# Mutational analysis of a nanobody against a short subunit dehydrogenase

The starting design was a nanobody (VHH) of 124 residues that took up no well-defined position on its target, a short subunit dehydrogenase from Hyphomicrobiales. All structures and effects on binding described here were inferred by computation, not observed in experiments.

Target sequence, possibly a single domain of the protein: MIKDKVIIITGASSGIGEATAKQLASKGGKVVLGARRIDKLKQISEDIVAAGGQAVYQELDVTNPAHSKAIAALAQESFGRVDAIFLMPASCRHRRFRPLR

Starting design: EVQLVESGGGLVRAGGSLRLSCAASLRTSDLYQARFGWFRQDPGKEREFVAAIGWATNNTSYPDSVKGRFTISKDNARNAVYLQMNNLKPEDTAVYYCAVRSGGRVDPSLYEYWGQGTQVTVSS

Backbone model:
């Protein structure tokens, strides 16, 4: 049922988002990865493609309507349709690290 | 660093054909989600979108003004993009620019790197 479906995933650089994207792609889904960290999205997309899946990615700030419009356009341009949008929670918005020493 | 070099422009009579070439100096890893576009511009006017192709997807797009007459294509071995222009009209006269947008940028119309342009002149 996922095969050939085009799925936009927001928060795709989160641990949950990444795992979801890889699972959907492994089932034949075409995933469109959105998050603020382009470098992380690129790595996830490369992992999916290396495993034989299909993925594209784009910077996405969900609070910016222009970004939402742009990623929908990317999905349409890349895969010809949009079947679903998965709204994943962002990874931790900030992390507290204790300094070493 | 990205370099784009256009060639193939020239003078042609209305109804004729030209093929533009764009040679790109990109690393293979940077091409995966790159999108190449052709644009044209008359002096004193804004640039006009003409054609685009996704490198990995081969998806193409054209405005209605050129659809059916212009074809964008690519050659993986040469890292090159082409614009075949058929049934040329005087209003196609312009400087034609090749441009590329690297993967992951939010604005689908924002191209980061541009060539120098090649002149196409269509006489009636």
């Amino acid at each position: 049922m996922i095969k050939d479906k085009v799925i936009i995933i927001t928060g795709a650089s989160s641990g949950i988002g990444e795992a979801t994207a890889k699972q959907l792609a492994s089932k034949g889904g075409k995933v469109v990865l959105g998050a603020r960290r382009i470098d992380k999205l690129k790595q996830i997309s490369e992992d999916i493609v290396a495993a034989g899946g299909q993925a594209v990615y784009q910077e996405l700030d969900v609070t910016n309507p222009a970004h939402s419009k742009a990623i929908a356009a990317l999905a349409q341009e890349s895969f010809g349709r949009v079947d679903a949008i998965f709204l994943m929670p962002a990874s931790c918005r900030h992390r507290r690290f204790r300094p070493l020493r | 660093e990205v370099q784009l070099v256009e060639s193939g422009g020239g003078l042609v009579r209305a109804g004729g054909s030209l093929r533009l070439s764009c040679a790109a100096s990109l690393r293979t890893s940077d091409l995966y989600q790159a999108r190449f576009g052709w644009f044209r511009q008359d002096p004193g006017k804004e640039r006009e979108f003409v054609a685009a192709i996704g490198w990995a997807t081969n998806n193409t797009s054209y405005p209605d003004s050129v659809k059916g007459r212009f074809t964008i294509s690519k050659d993986n071995a040469r890292n090159a993009v082409y614009l075949q222009m058929n049934n040329l009209k005087p209003e196609d006269t312009a400087v034609y620019y090749c441009a590329v947008r690297s993967g992951g940028r939010v604005d689908p119309s924002l191209y980061e790197y541009w060539g120098q342009g090649t002149q196409v002149t269509v006489s009636s």

Residues are numbered sequentially along each chain, not by an antibody scheme.

1. My guess from the modelling was that mutating glycine 104 to lysine, in the binder's CDR3 loop, weakened binding. Neither design had a reliable placement on the target, so no contacts explained the result. The starting design remained the running best.

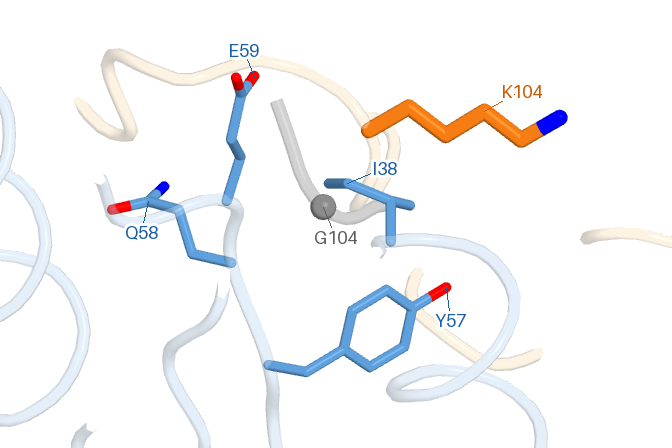
Glycine 104 to lysine, with the old residue in gray, the new side chain in orange, and target Ile38, Tyr57, Gln58 and Glu59 in blue. Only one of the repeated predictions is pictured each time, with dashes for its possible hydrogen bonds; the discussion ignores those that don't recur across predictions.

2. In terms of predicted binding, tyrosine 32 to aspartate, in CDR1, made the binder inferior to the running best. An aromatic ring gave way to a short, charged side chain, but with both placements uncertain, the cost could not be traced to any target residue.

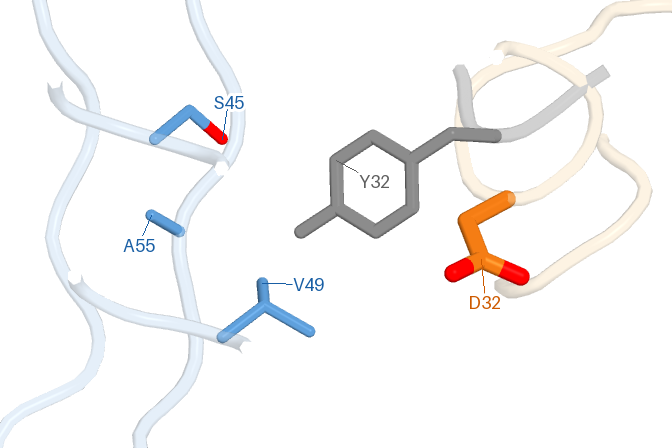
Tyrosine 32 to aspartate, with target Ser45, Val49 and Ala55.

3. Glycine 104 to serine improved predicted binding, and this mutant became the running best. The binder now had a defined pose, in which Ser104 lay against target Tyr57 and formed a backbone-to-backbone hydrogen bond with Glu59 on the same strand. Glycine could also make that bond, so serine may have helped by adding a little packing and restraining the loop, although this left the lysine result unexplained.

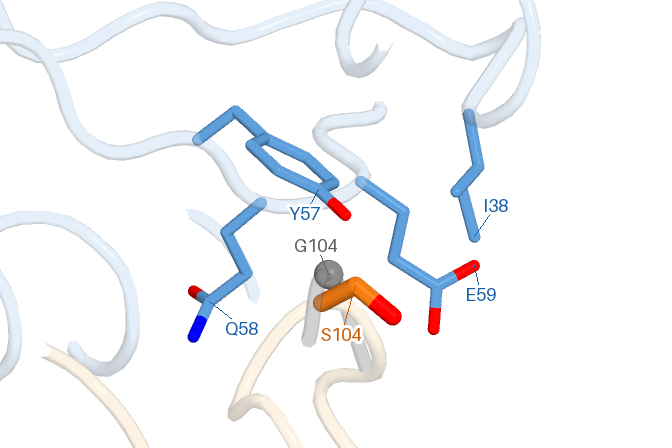
Glycine 104 to serine, with target Ile38, Tyr57, Gln58 and Glu59.

4. My reading of the prediction was that valine 106 to lysine, in CDR3, greatly weakened binding. Val106 had rested against target Glu59, His67 and Ala70, between strand and helix, with its backbone hydrogen-bonded to Glu59. The mutant lost its defined pose. A long, charged side chain apparently suited this spot poorly, despite the nearby glutamate.

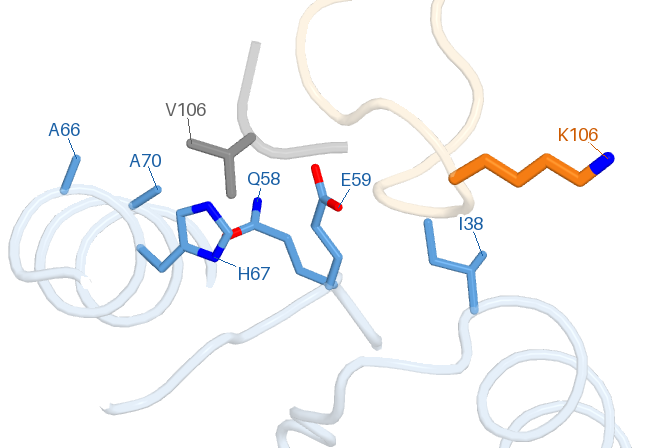
Valine 106 to lysine, overlaid on the earlier pose, with target Glu59, His67 and Ala70.

5. For binding the target, valine 106 to asparagine was predicted to leave the binder inferior to the running best. Valine's contacts again gave way to an uncertain placement. Since asparagine is close to valine in size, the result suggested that the patch around target His67 and Ala70 preferred a nonpolar partner.

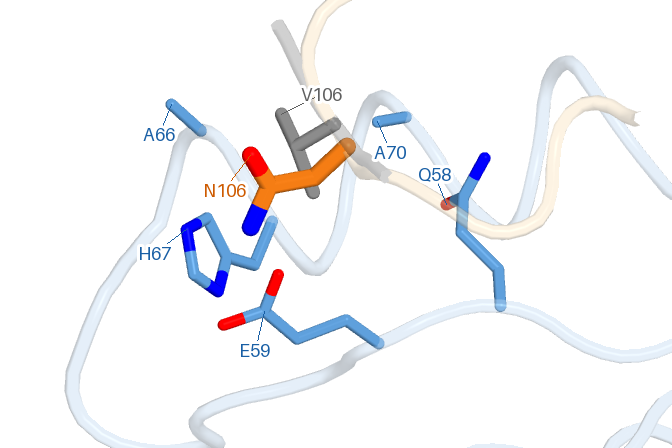
Valine 106 to asparagine, with target Glu59, His67 and Ala70.

6. Valine 106 to proline improved modelled binding and was carried forward. Pro106 kept contact with target Glu59 and His67 and exchanged Ala70 for Gln58. The backbone hydrogen bond to Glu59 disappeared, consistent with proline's lack of an amide hydrogen. A compact, nonpolar ring that also stiffened the loop probably outweighed that loss.

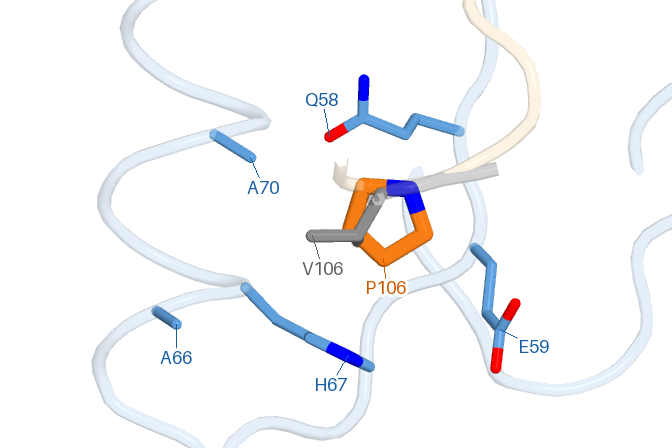
Valine 106 to proline, with target Gln58, Glu59, His67 and Ala70.

7. My guess from the computation was that proline 106 to glycine weakened binding severely. The backbone hydrogen bond to target Glu59 returned, but the packing against Gln58, Glu59 and His67 vanished. Binder Arg105 also lost its backbone hydrogen bond to Gln58, and binder Tyr32 left target Val49. Packing and rigidity thus seemed to matter more at this position than the recovered bond.

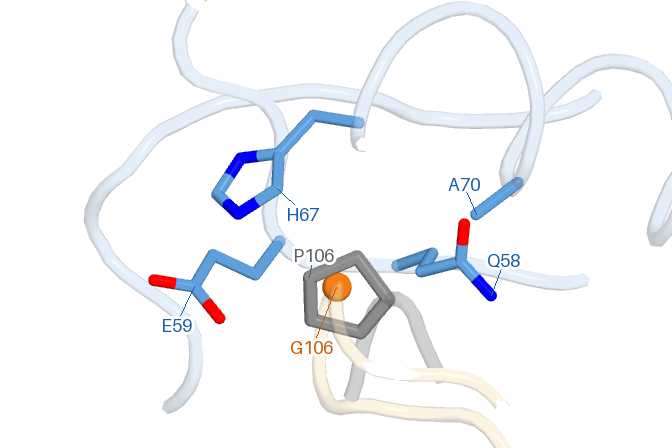
Proline 106 to glycine, with target Gln58, Glu59 and His67.

8. In terms of expected binding, glycine 103 to proline, in CDR3, put the binder below the running best. Pro103 preserved glycine's backbone hydrogen bond to target Gln58 and added contact with Leu74, so the contacts alone did not account for the decline. The loop may have needed a backbone conformation here that glycine adopts more easily.

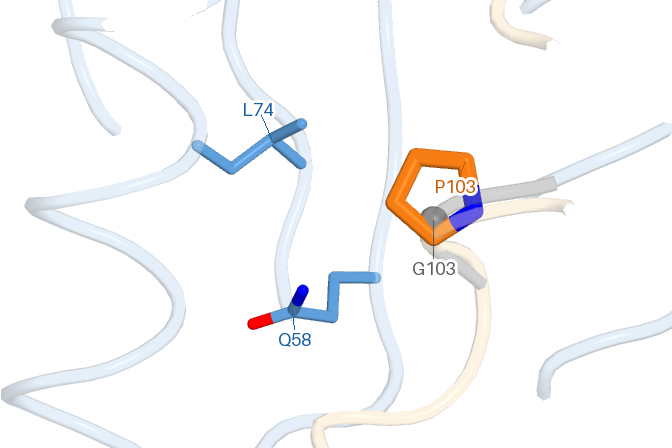
Glycine 103 to proline, with target Gln58 and Leu74.

9. Glycine 103 to tryptophan weakened predicted binding. The bond to target Gln58 persisted, and the large ring reached Ala73, Leu74 and Glu77 on the target helix. Elsewhere, binder Tyr32 lost contact with target Val49, and binder Arg101 lost its salt bridge to Glu77. As with proline, extra packing apparently failed to compensate for giving up glycine's small size and conformational freedom.

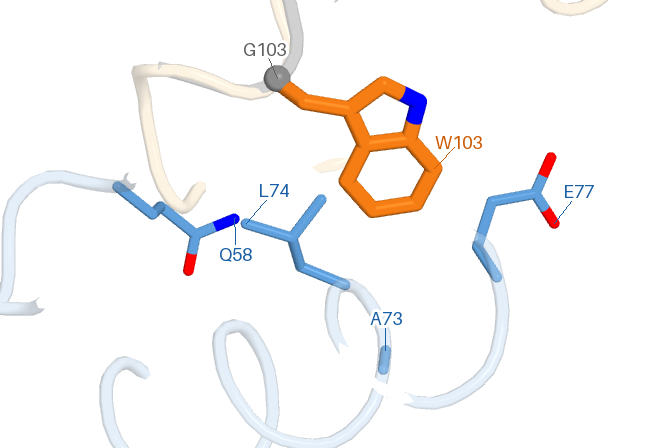
Glycine 103 to tryptophan, with target Gln58, Ala73, Leu74 and Glu77.

10. I took the prediction to mean that glutamine 33 to valine, in CDR1, sharply weakened binding. Gln33 had lain across target Val56 and Tyr57 and hydrogen-bonded to the backbone of Tyr57, whereas the mutant could not be placed reliably. Valine is shorter and has no side-chain amide, so the mutation probably removed an anchor to the strand.

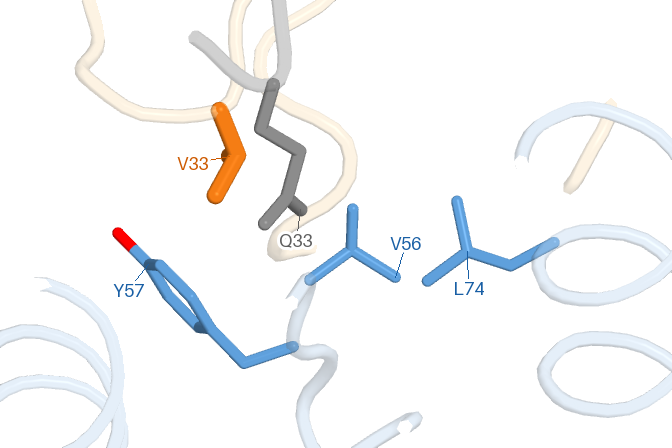
Glutamine 33 to valine, with target Val56, Tyr57 and Leu74.

11. In modelled binding, serine 29 to threonine, in CDR1, left the binder on par with the running best, and it was not retained. Ser29 had only grazed target Glu46, and Thr29 made no consistent contact. An extra methyl group presumably mattered little at the rim of the interface.

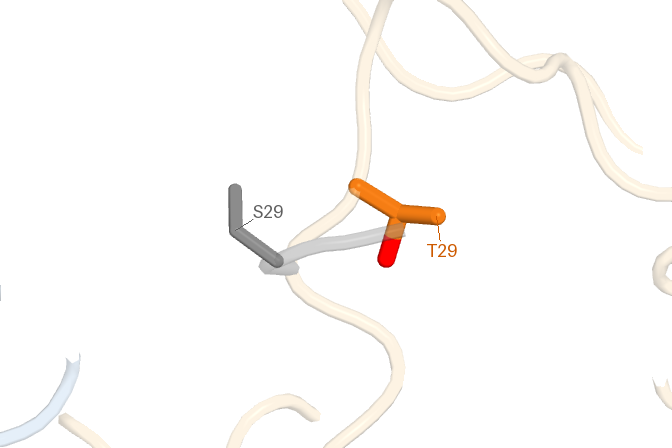
Serine 29 to threonine, with the old binder overlaid on the new pose and no target residue near enough to draw.

12. Glutamine 33 to tyrosine greatly weakened computed binding. The defined pose was lost, along with glutamine's hold on target Val56 and Tyr57. Tyrosine can form hydrogen bonds, but its hydroxyl sits at the end of a bulky, rigid ring and probably could not stand in for the amide.

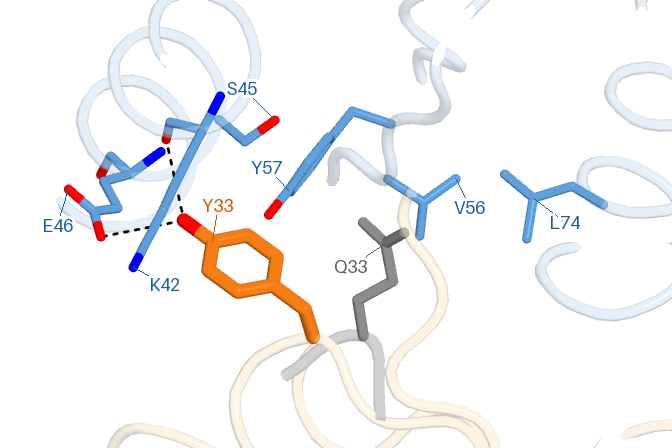
Glutamine 33 to tyrosine, with target Lys42, Glu46, Val56 and Tyr57.

13. My guess from the model was that serine 104 to arginine left binding essentially unchanged, and serine stayed. Arg104 kept the contact with target Tyr57 and the backbone bond with Glu59, and also reached Ile38 without evident benefit. The position could therefore accommodate a long, positive side chain, so size or charge alone could not explain the earlier lysine result, obtained before Pro106 was present.

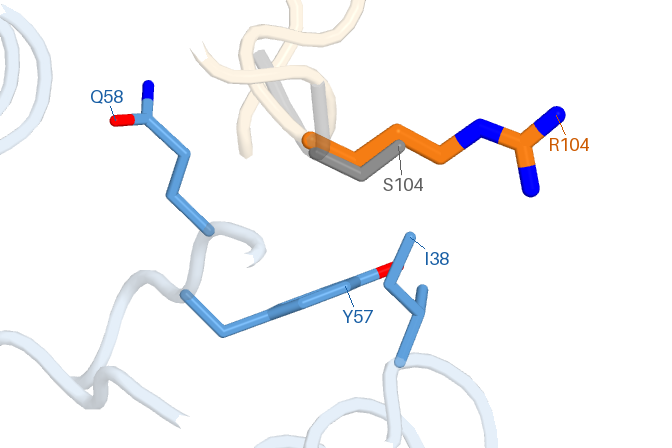
Serine 104 to arginine, with target Ile38, Tyr57 and Gln58.

14. In terms of predicted binding, threonine 57 to serine, in CDR2, made the binder superior to the running best, which it replaced. Binder Thr57 had touched target Ser78, whereas Ser57 lay against target Glu77 and hydrogen-bonded to it. Binder Tyr32 moved from target Val49 to Val56 and Phe79, while binder Arg101 lost its salt bridge to Glu77 and Pro106 its contact with target Gln58. Removing the methyl group may have let the hydroxyl reach the glutamate as the binder resettled.

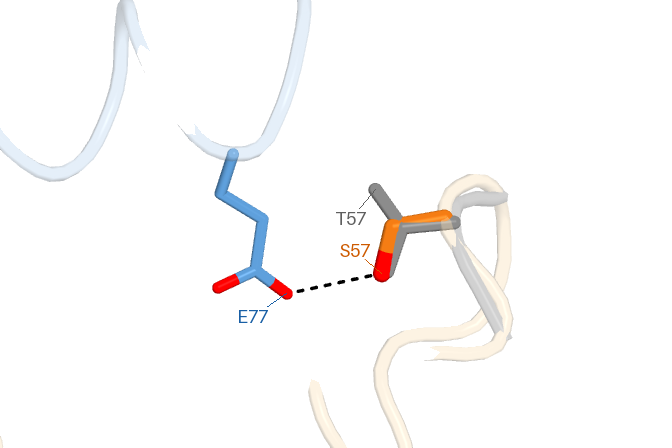
Threonine 57 to serine, with the old binder overlaid on the new pose, beside target Glu77.

15. Tyrosine 32 to isoleucine improved predicted binding and was kept. Ile32 retained contact with target Val56 and touched Ser78 instead of Phe79. Binder Asp30 lost both a salt bridge to target Lys42 and an unfavorable approach to Glu46, changes that may have partly cancelled. Together with the aspartate mutant, this suggested that position 32 preferred a hydrophobic side chain, with a branched one fitting better than a ring.

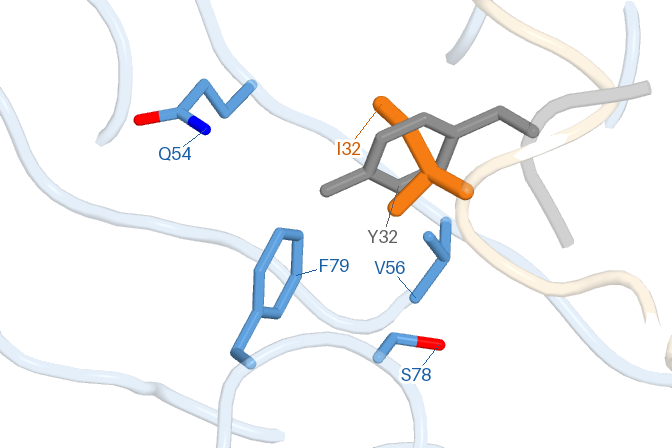
Tyrosine 32 to isoleucine, with target Gln54, Val56, Ser78 and Phe79.

16. My reading of the model was that alanine 56 to isoleucine, in CDR2, weakened binding. Binder Ala56 had sat against target Ser78, which the larger isoleucine only brushed. Binder Ile32 shifted from target Val56 and Ser78 to Val49, and binder Asp30 returned to the vicinity of target Lys42 and Glu46. The added bulk seemed to displace the binder from its closer fit.

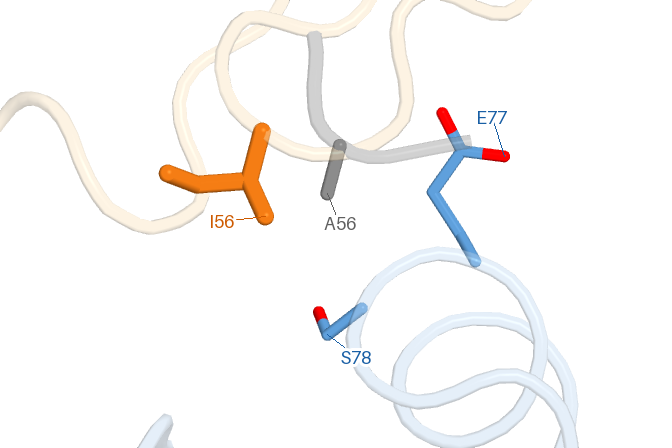
Alanine 56 to isoleucine, with target Glu77 and Ser78.

17. In computed binding, glutamine 33 to asparagine made the binder far inferior to the running best. Asn33 preserved both the packing against target Val56 and Tyr57 and the hydrogen bond to the Tyr57 backbone. However, binder Arg27 lost its salt bridge to target Glu46, and binder Ile32 and Ala56 both left target Ser78. New bonds from binder Ser29 to Glu46 and from binder Asp30 to target Lys42 did not make up the difference. Being one methylene shorter, asparagine may have reached the strand only by pulling the surrounding loops out of position.

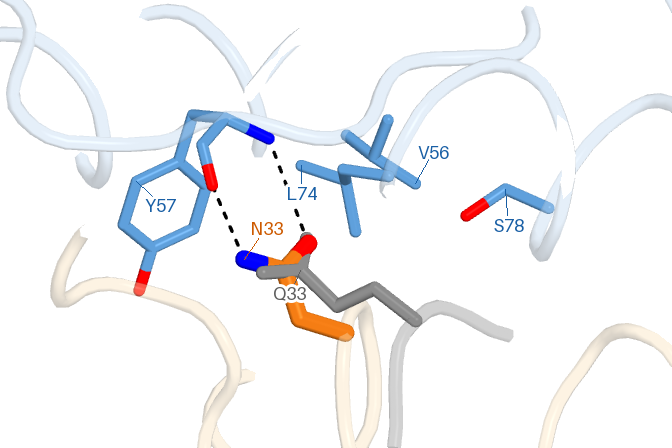
Glutamine 33 to asparagine, with target Val56, Tyr57, Leu74 and Ser78.

The best design overall was mutant 15, which combined glycine 104 to serine, valine 106 to proline, threonine 57 to serine and tyrosine 32 to isoleucine. It was predicted to bind far better than the starting design, through a confidently modelled interface.

Final design: EVQLVESGGGLVRAGGSLRLSCAASLRTSDLIQARFGWFRQDPGKEREFVAAIGWASNNTSYPDSVKGRFTISKDNARNAVYLQMNNLKPEDTAVYYCAVRSGSRPDPSLYEYWGQGTQVTVSS

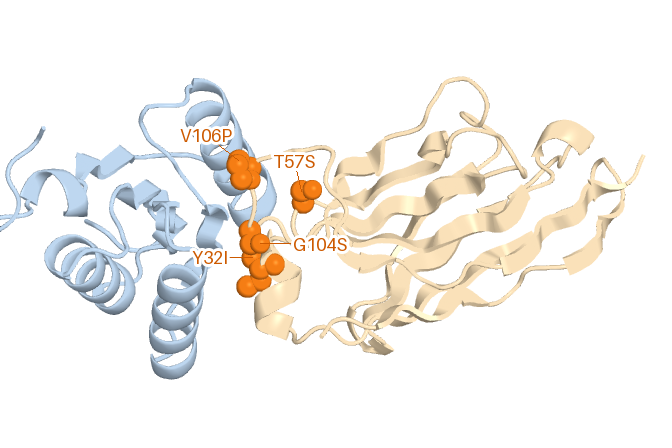
The final complex, with the target in pale blue, the binder in pale orange and the side chains that differ from the start as orange spheres.

Taken together, the predictions favored a binder that held the target strand from Val56 to Glu59 with two loops. In CDR1, Gln33 supplied an amide of suitable reach to the backbone of target Tyr57, beside a hydrophobic Ile32. In CDR3, Gly103 and Ser104 bonded through their backbones to target Gln58 and Glu59, with arginine tolerated at 104. Binder Arg105 paired with Glu59 and lay against target Ile38, and a compact, nonpolar Pro106 met target His67.

On the flanking helices, the favored design placed small CDR2 residues, Ala56 and Ser57, against target Ser78 and Glu77. Binder Arg27 and Arg35 formed salt bridges with target Glu46 and Glu77, respectively, although these arginines, like Arg105, were never varied. The predictions disfavored every replacement tried for Gln33 or Gly103, a charged, polar or absent side chain at binder position 106, aspartate at 32, and added bulk at 56.